# Side-chain recognition between a minibinder and a rhodanese-like protein

The target is a rhodanese-like protein from Haliscomenobacter.

Target sequence: MNLDACEINRWELLRRQLNNLDQQHFQKLQHELPDAVVLDVRTLAEFEAEHLPAAIHMDYFGADLIEKMDALDKSKTYLVYCRSGRRSVRVCVLMRNSGFEKIYNLDGGMKMWV

Starting binder sequence: QQQLSLSELERELAEALREMRRLAKAKGKKPASPEFLERLFEALEKQGGEPMDPEQFVEEEFEAMEEEEEEEQQ

The predicted pose of the binder on its target:
Amino acid sequence: MNLDACEINRWELLRRQLNNLDQQHFQKLQHELPDAVVLDVRTLAEFEAEHLPAAIHMDYFGADLIEKMDALDKSKTYLVYCRSGRRSVRVCVLMRNSGFEKIYNLDGGMKMWV
Amino acid sequence: QQQLSLSELERELAEALREMRRLAKAKGKKPASPEFLERLFEALEKQGGEPMDPEQFVEEEFEAMEEEEEEEQQ
């Protein structure tokens, strides 16, 4: 057990293992890869208010999240985002464990999007 | 003592998730689905490192999700 008050939380450890992209690289990869799929894992309300072009909605808190993920084509590239980056990191970890290999996380989420 | 079998780990995780859902409802919070958290736990176990205690895993995820929900409501 770690007794240190400065221990790194699990989310940050998971984040460091992922392919994290800032906005410019996220947009560049989407442009360069016409088959890339943008996944919005925010709530339905967030998605309906505003979302990235062509994003597929897969609500992180939704009861059907796993069903939707299992239906995805694992051979494609996935560009995953949420509002702050916390939800998308967890989805990316799970997708990687599920046989998806081309997964990119929007670092900092839509909050950092200009 | 001895390392828990896979079925015993699954049972402990289910119990921890049930407790987390009760705590979340008492606080008016919305947790992630149990199915997602079960799959995430399995994914983290496959990444190696130290074996994870199901109760600790659930506590960590509940705290993280609680923070995310607070930000959303602000």

All structures and binding outcomes described here come from computational prediction, and none has been measured.

## The third helix and the target's basic residues

The first trial is M65P, and in this variant the binder's predicted hold on the target is far weaker. In the template, meaning the best design so far, M65 sits in the binder's third helix and rests against target Y60. With proline there, no reliable bound arrangement emerges. Proline lacks methionine's reach and cannot donate a backbone hydrogen bond, so it probably both removes the contact and distorts the helix.

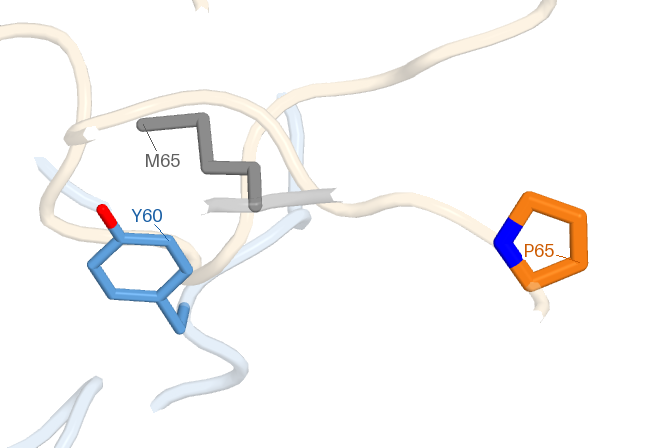
M65P beside target Y60, with the variant laid onto the template's pose, the old side chain gray, the new one orange and the target blue. The close-ups each come from a single predicted structure, whose polar contacts are dashed; some don't hold up in repeat predictions, and the text doesn't count them.

E71R is a predicted loss for binding. Binder E71, near the end of the same helix, forms a salt bridge with target K111, whereas the arginine variant has no dependable position on the target. The mutation brings positive charge toward a surface that already carries it, making repulsion a plausible cause.

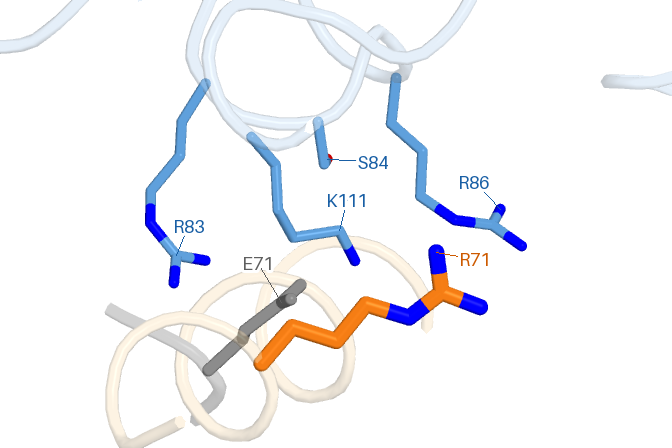
E71R with target R83, S84, R86 and K111.

The likely effect of E71Q is that modelled binding gets weaker. Glutamine keeps glutamate's shape but has no charge to pair with target K111, and the placement of the binder becomes uncertain. It may be that the neutral amide gives up the salt bridge and offers little in exchange.

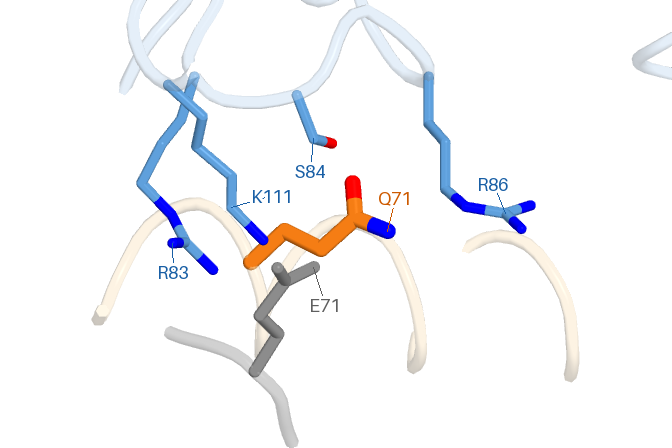
E71Q laid onto the template's pose, with target R83, S84, R86 and K111.

Next comes E61Y: a far worse binder, by prediction. Earlier in the third helix, the template's E61 lies along target R90 and forms a salt bridge with it. The tyrosine variant yields no trustworthy complex. A bulky, neutral ring is presumably a poor substitute for a flexible side chain ending in a carboxylate.

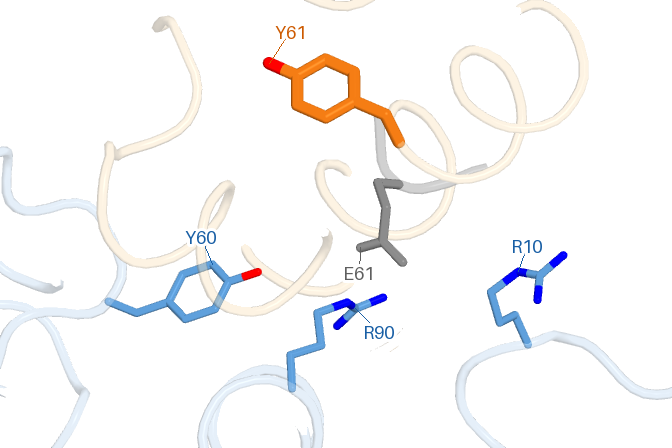
E61Y laid onto the template's pose, with target R10, Y60 and R90.

## Along the edges of the interface

If the binder undergoes K46N, its complex with the target is expected to form about as readily. K46, in the binder's second helix, only grazes target N97, and asparagine does the same. With so little contact, the lysine's length and charge seem to matter little. The template keeps K46.

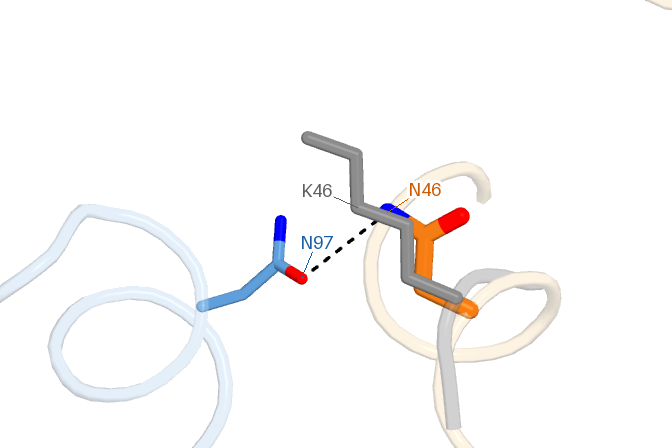
K46N with target N97.

In the E71M variant, the binder's computed hold on the target is essentially unchanged. The salt bridge to target K111 gives way to methionine lying against both K111 and R83, while binder E60 gains packing with target R10. Lysine and arginine have long hydrocarbon stems, and nonpolar contact with these may compensate for the lost ion pair in a way that polar glutamine does not. The template retains E71.

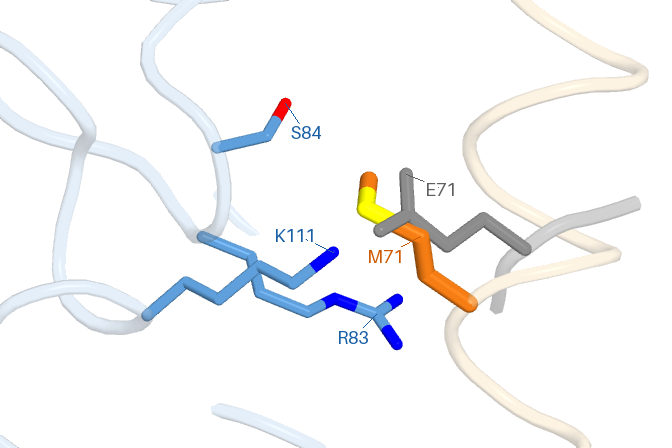
E71M with target R83, S84 and K111.

## Around target Y60, F61 and R90

A32V is a loss for predicted binding. A32 lies in the loop before the binder's second helix, with its methyl group against target Y60. The valine variant cannot be placed with confidence. Its branched side chain may be too large for a spot where the loop comes close to the aromatic ring.

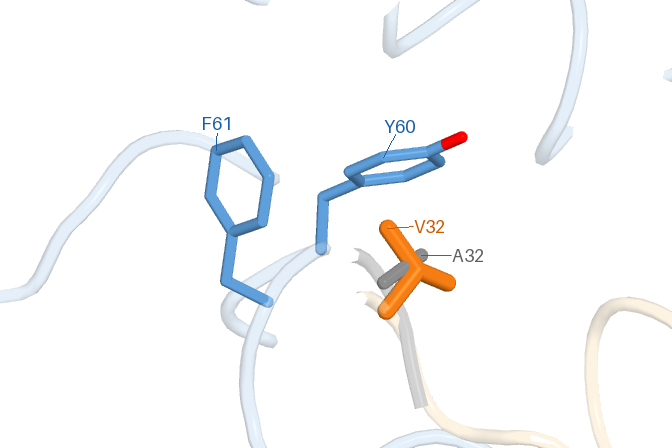
A32V with target Y60 and F61.

The expected effect of E61Q is that binding gets far weaker. The template's salt bridge from E61 to target R90 is impossible for glutamine, and no convincing complex is found. Because the two side chains are nearly the same size, this trial points to the importance of the negative charge more clearly than E61Y does.

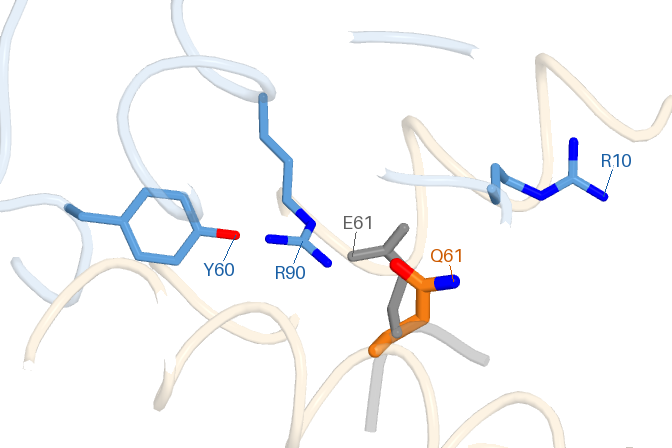
E61Q laid onto the template's pose, with target R10, Y60 and R90.

The prediction for M65R: a much worse binder. Methionine's contact with target Y60 is replaced by no well-defined binding mode at all. Arginine is long and sits comfortably in helices, so backbone distortion is an unlikely explanation here. Together with M65P, the result suggests that the target's aromatic patch favors a flexible, nonpolar partner.

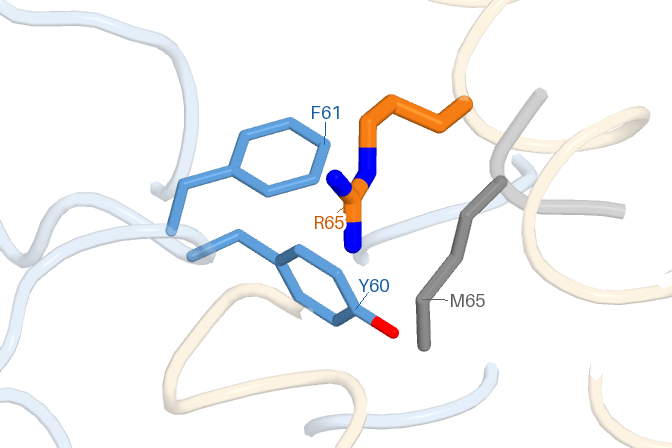
M65R laid onto the template's pose, with target Y60 and F61.

If the binder undergoes E68R, the modelled complex forms about as readily. E68, in the third helix, hydrogen-bonds to target S84, lies against R86 and R87, and forms a salt bridge with R87. Arginine instead meets target T43 and F61, and the binder shifts. Binder E67 takes over the hydrogen bond to S84, E60 gains a backbone hydrogen bond with target R90, and E61 meets target Y60, while F36 and E61 lose their packing against R90. Binder E72 also moves away from the like-charged target E46. These exchanges apparently balance, so the template is unchanged.

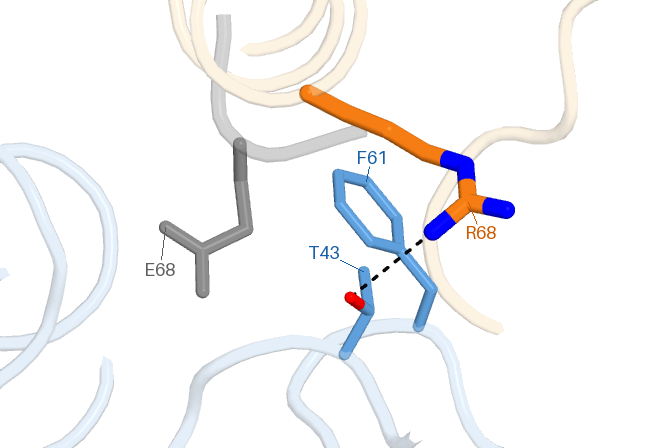
E68R with target T43 and F61, the old binder laid onto the new pose.

In the E68A variant, the binder's predicted hold on the target is stronger. Alanine gives up the glutamate's contacts with target S84, R86 and R87 and settles against F61. Binder E67 again picks up the hydrogen bond to S84, and the like-charge encounter with target E46 passes from binder E72 to E71. Alanine favors helices and may fit beside the aromatic ring without the cost of burying a charge. Both mutations at this position suggest that its salt bridge is dispensable. E68A is carried forward in the new template.

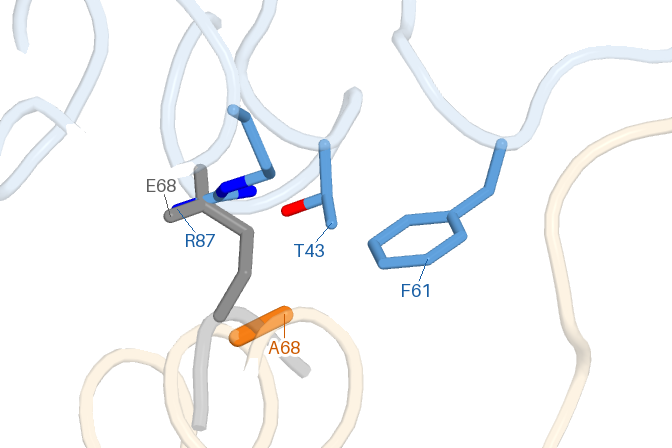
E68A with target T43, F61 and R87, the old binder laid onto the new pose.

L37I is predicted to be roughly binding-neutral. L37, in the binder's second helix, only brushes target Y60 and R90, and isoleucine makes no lasting contact. Elsewhere, binder Q47 gains a hydrogen bond to target Q17 and binder E60 meets target W11, without a net benefit. Swapping similar nonpolar residues at so marginal a contact seems to matter little, and L37 stays.

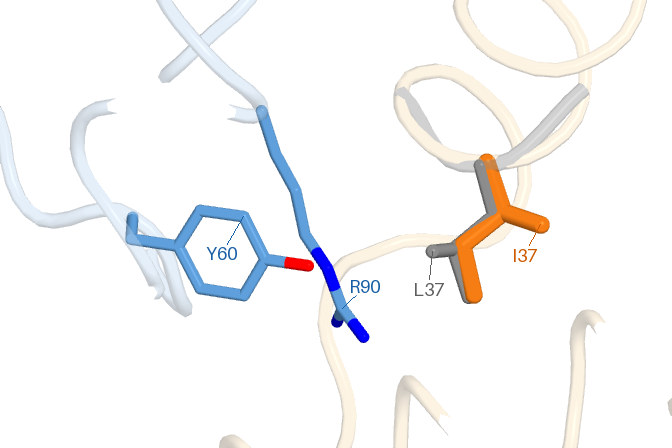
L37I with target Y60 and R90.

## Charge pairs on the third helix

The likely effect of E71K is that computed binding gets weaker. In the current template, E71 lies against target E46 and R83, near the like charge of the first and in a salt bridge with the second. Lysine keeps no stable contact, and the binder moves. Its A32 and F36 leave target Y60 and its E35 leaves I66, while its L6, L9 and E10 meet target Q17, R10 and V93, respectively. As with E71R, a positive charge appears unwelcome near this basic patch, even with acidic E46 close by.

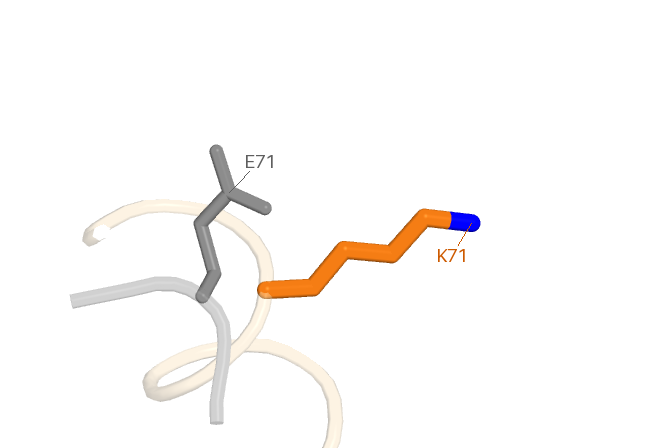
E71K with the old binder laid onto the new pose and no target residue near enough to draw.

Then E61D: a far worse binder in the prediction. The template's E61 now touches and hydrogen-bonds to target Y60 as well as forming its salt bridge with R90. Aspartate keeps the charge but is one methylene shorter, and it gives no reliable complex. Taken with the tyrosine and glutamine variants, this suggests that the site needs both a carboxylate and the reach to place it.

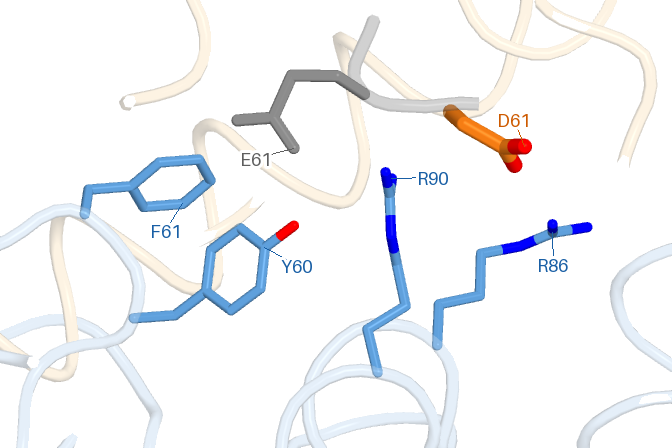
E61D laid onto the template's pose, with target Y60, F61, R86 and R90.

## The loop before the second helix

If the binder undergoes P31R, its complex with the target is predicted to form far less readily. P31 makes only glancing contact with target F61, yet the arginine variant has no clear bound position. That contact does not explain so large an effect. Proline's rigidity may hold the loop so that binder K30 and A32 can meet target F61 and Y60.

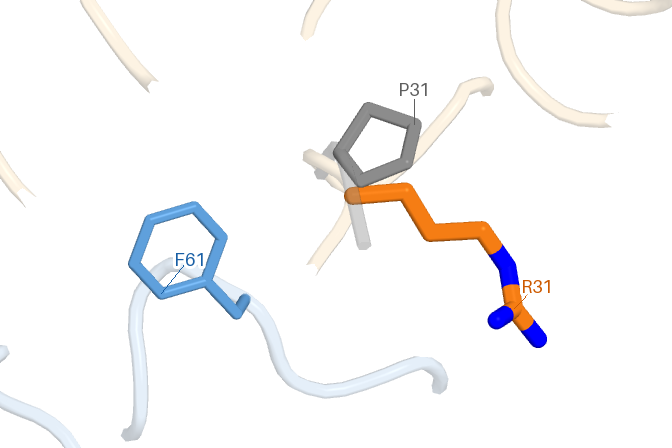
P31R with target F61.

In the S33W variant, the binder's modelled hold on the target is much weaker. S33, in the same loop, just skims target G62 and A63, and with tryptophan the docking becomes uncertain. The large ring may have no room so near the target's backbone. Serine also often caps the start of a helix, so the cost could lie partly within the binder.

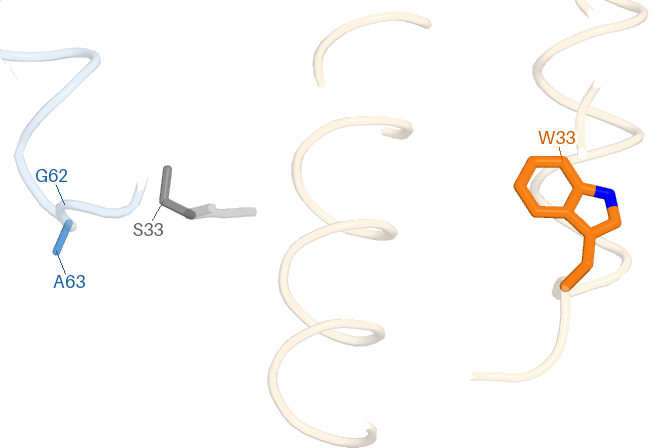
S33W laid onto the template's pose, with target G62 and A63.

## The inward faces of the second and third helices

A64V is a large gain for predicted binding. A64, in the third helix, scarcely reaches target Y60, F61 and R87. Valine sits firmly against Y60, R87 and R90. Its two extra methyl groups probably fill a gap between the aromatic ring and the arginine stems. The second helix adjusts too, with binder L44 moving from target L14 to W11 and binder Q47 taking up contact with L14. The mutation that hurts beside Y60 at position 32 thus helps here, presumably because there is space for it. A64V joins E68A in the template.

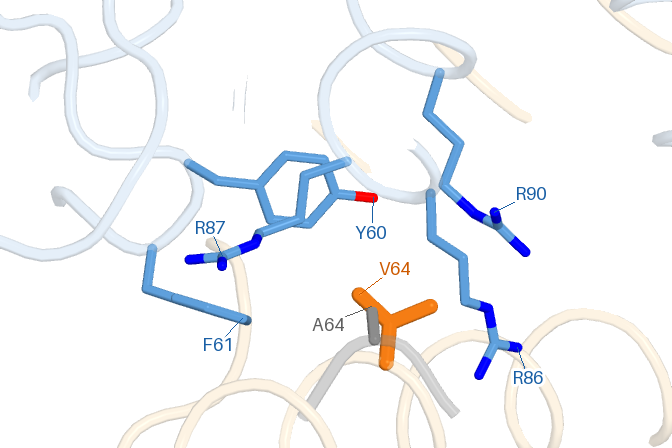
A64V with target Y60, F61, R86, R87 and R90.

The expected effect of E35R is that binding gets neither appreciably stronger nor weaker. E35, in the binder's second helix, rests on target I66, and arginine does likewise. The contact probably uses the hydrocarbon stem that both residues share, leaving the charge at the tip unimportant. The template keeps E35.

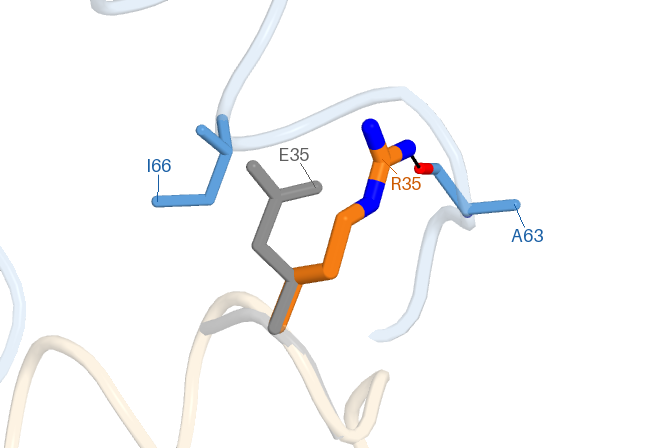
E35R with target A63 and I66.

## What the target asks of a binder

The best design carries E68A and A64V. It is predicted to bind far better than the starting design, with a confidently modelled interface.

Final binder sequence: QQQLSLSELERELAEALREMRRLAKAKGKKPASPEFLERLFEALEKQGGEPMDPEQFVEEEFEVMEEAEEEEQQ

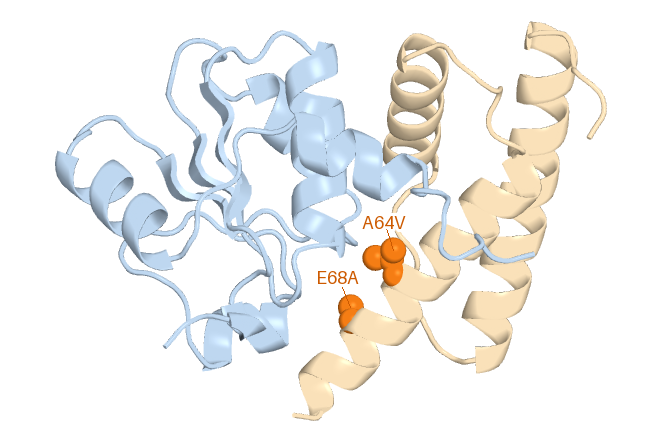
The whole final complex, with the target pale blue, the binder pale orange and the side chains that differ from the start shown as orange spheres.

The predictions favor closely fitted nonpolar side chains around target Y60 and F61: alanine at binder positions 32 and 68, valine at 64, and methionine at 65, which rests on F61 in the final complex. Beside these, they favor glutamate at 61, with the charge and length to engage both target R90 and Y60.

The binder's second helix supplies another broad contact, although its central residues are untested by mutation. F36 covers target Y60, L65, I66 and L94, R39 forms a salt bridge with target D70, and L40 and L44 meet target W11. At the far end of the third helix, binder E67 and E71 pair with target R86 and R87, respectively. Position 71 also tolerates methionine in the starting design, and the peripheral positions 35, 37 and 46 accept the substitutions tried.

The predictions argue against lysine, arginine or glutamine at binder position 71, proline or arginine at 65, and shortening or neutralizing E61. They also favor leaving P31, A32 and S33 intact, since each bulkier replacement tried in that loop weakens modelled binding.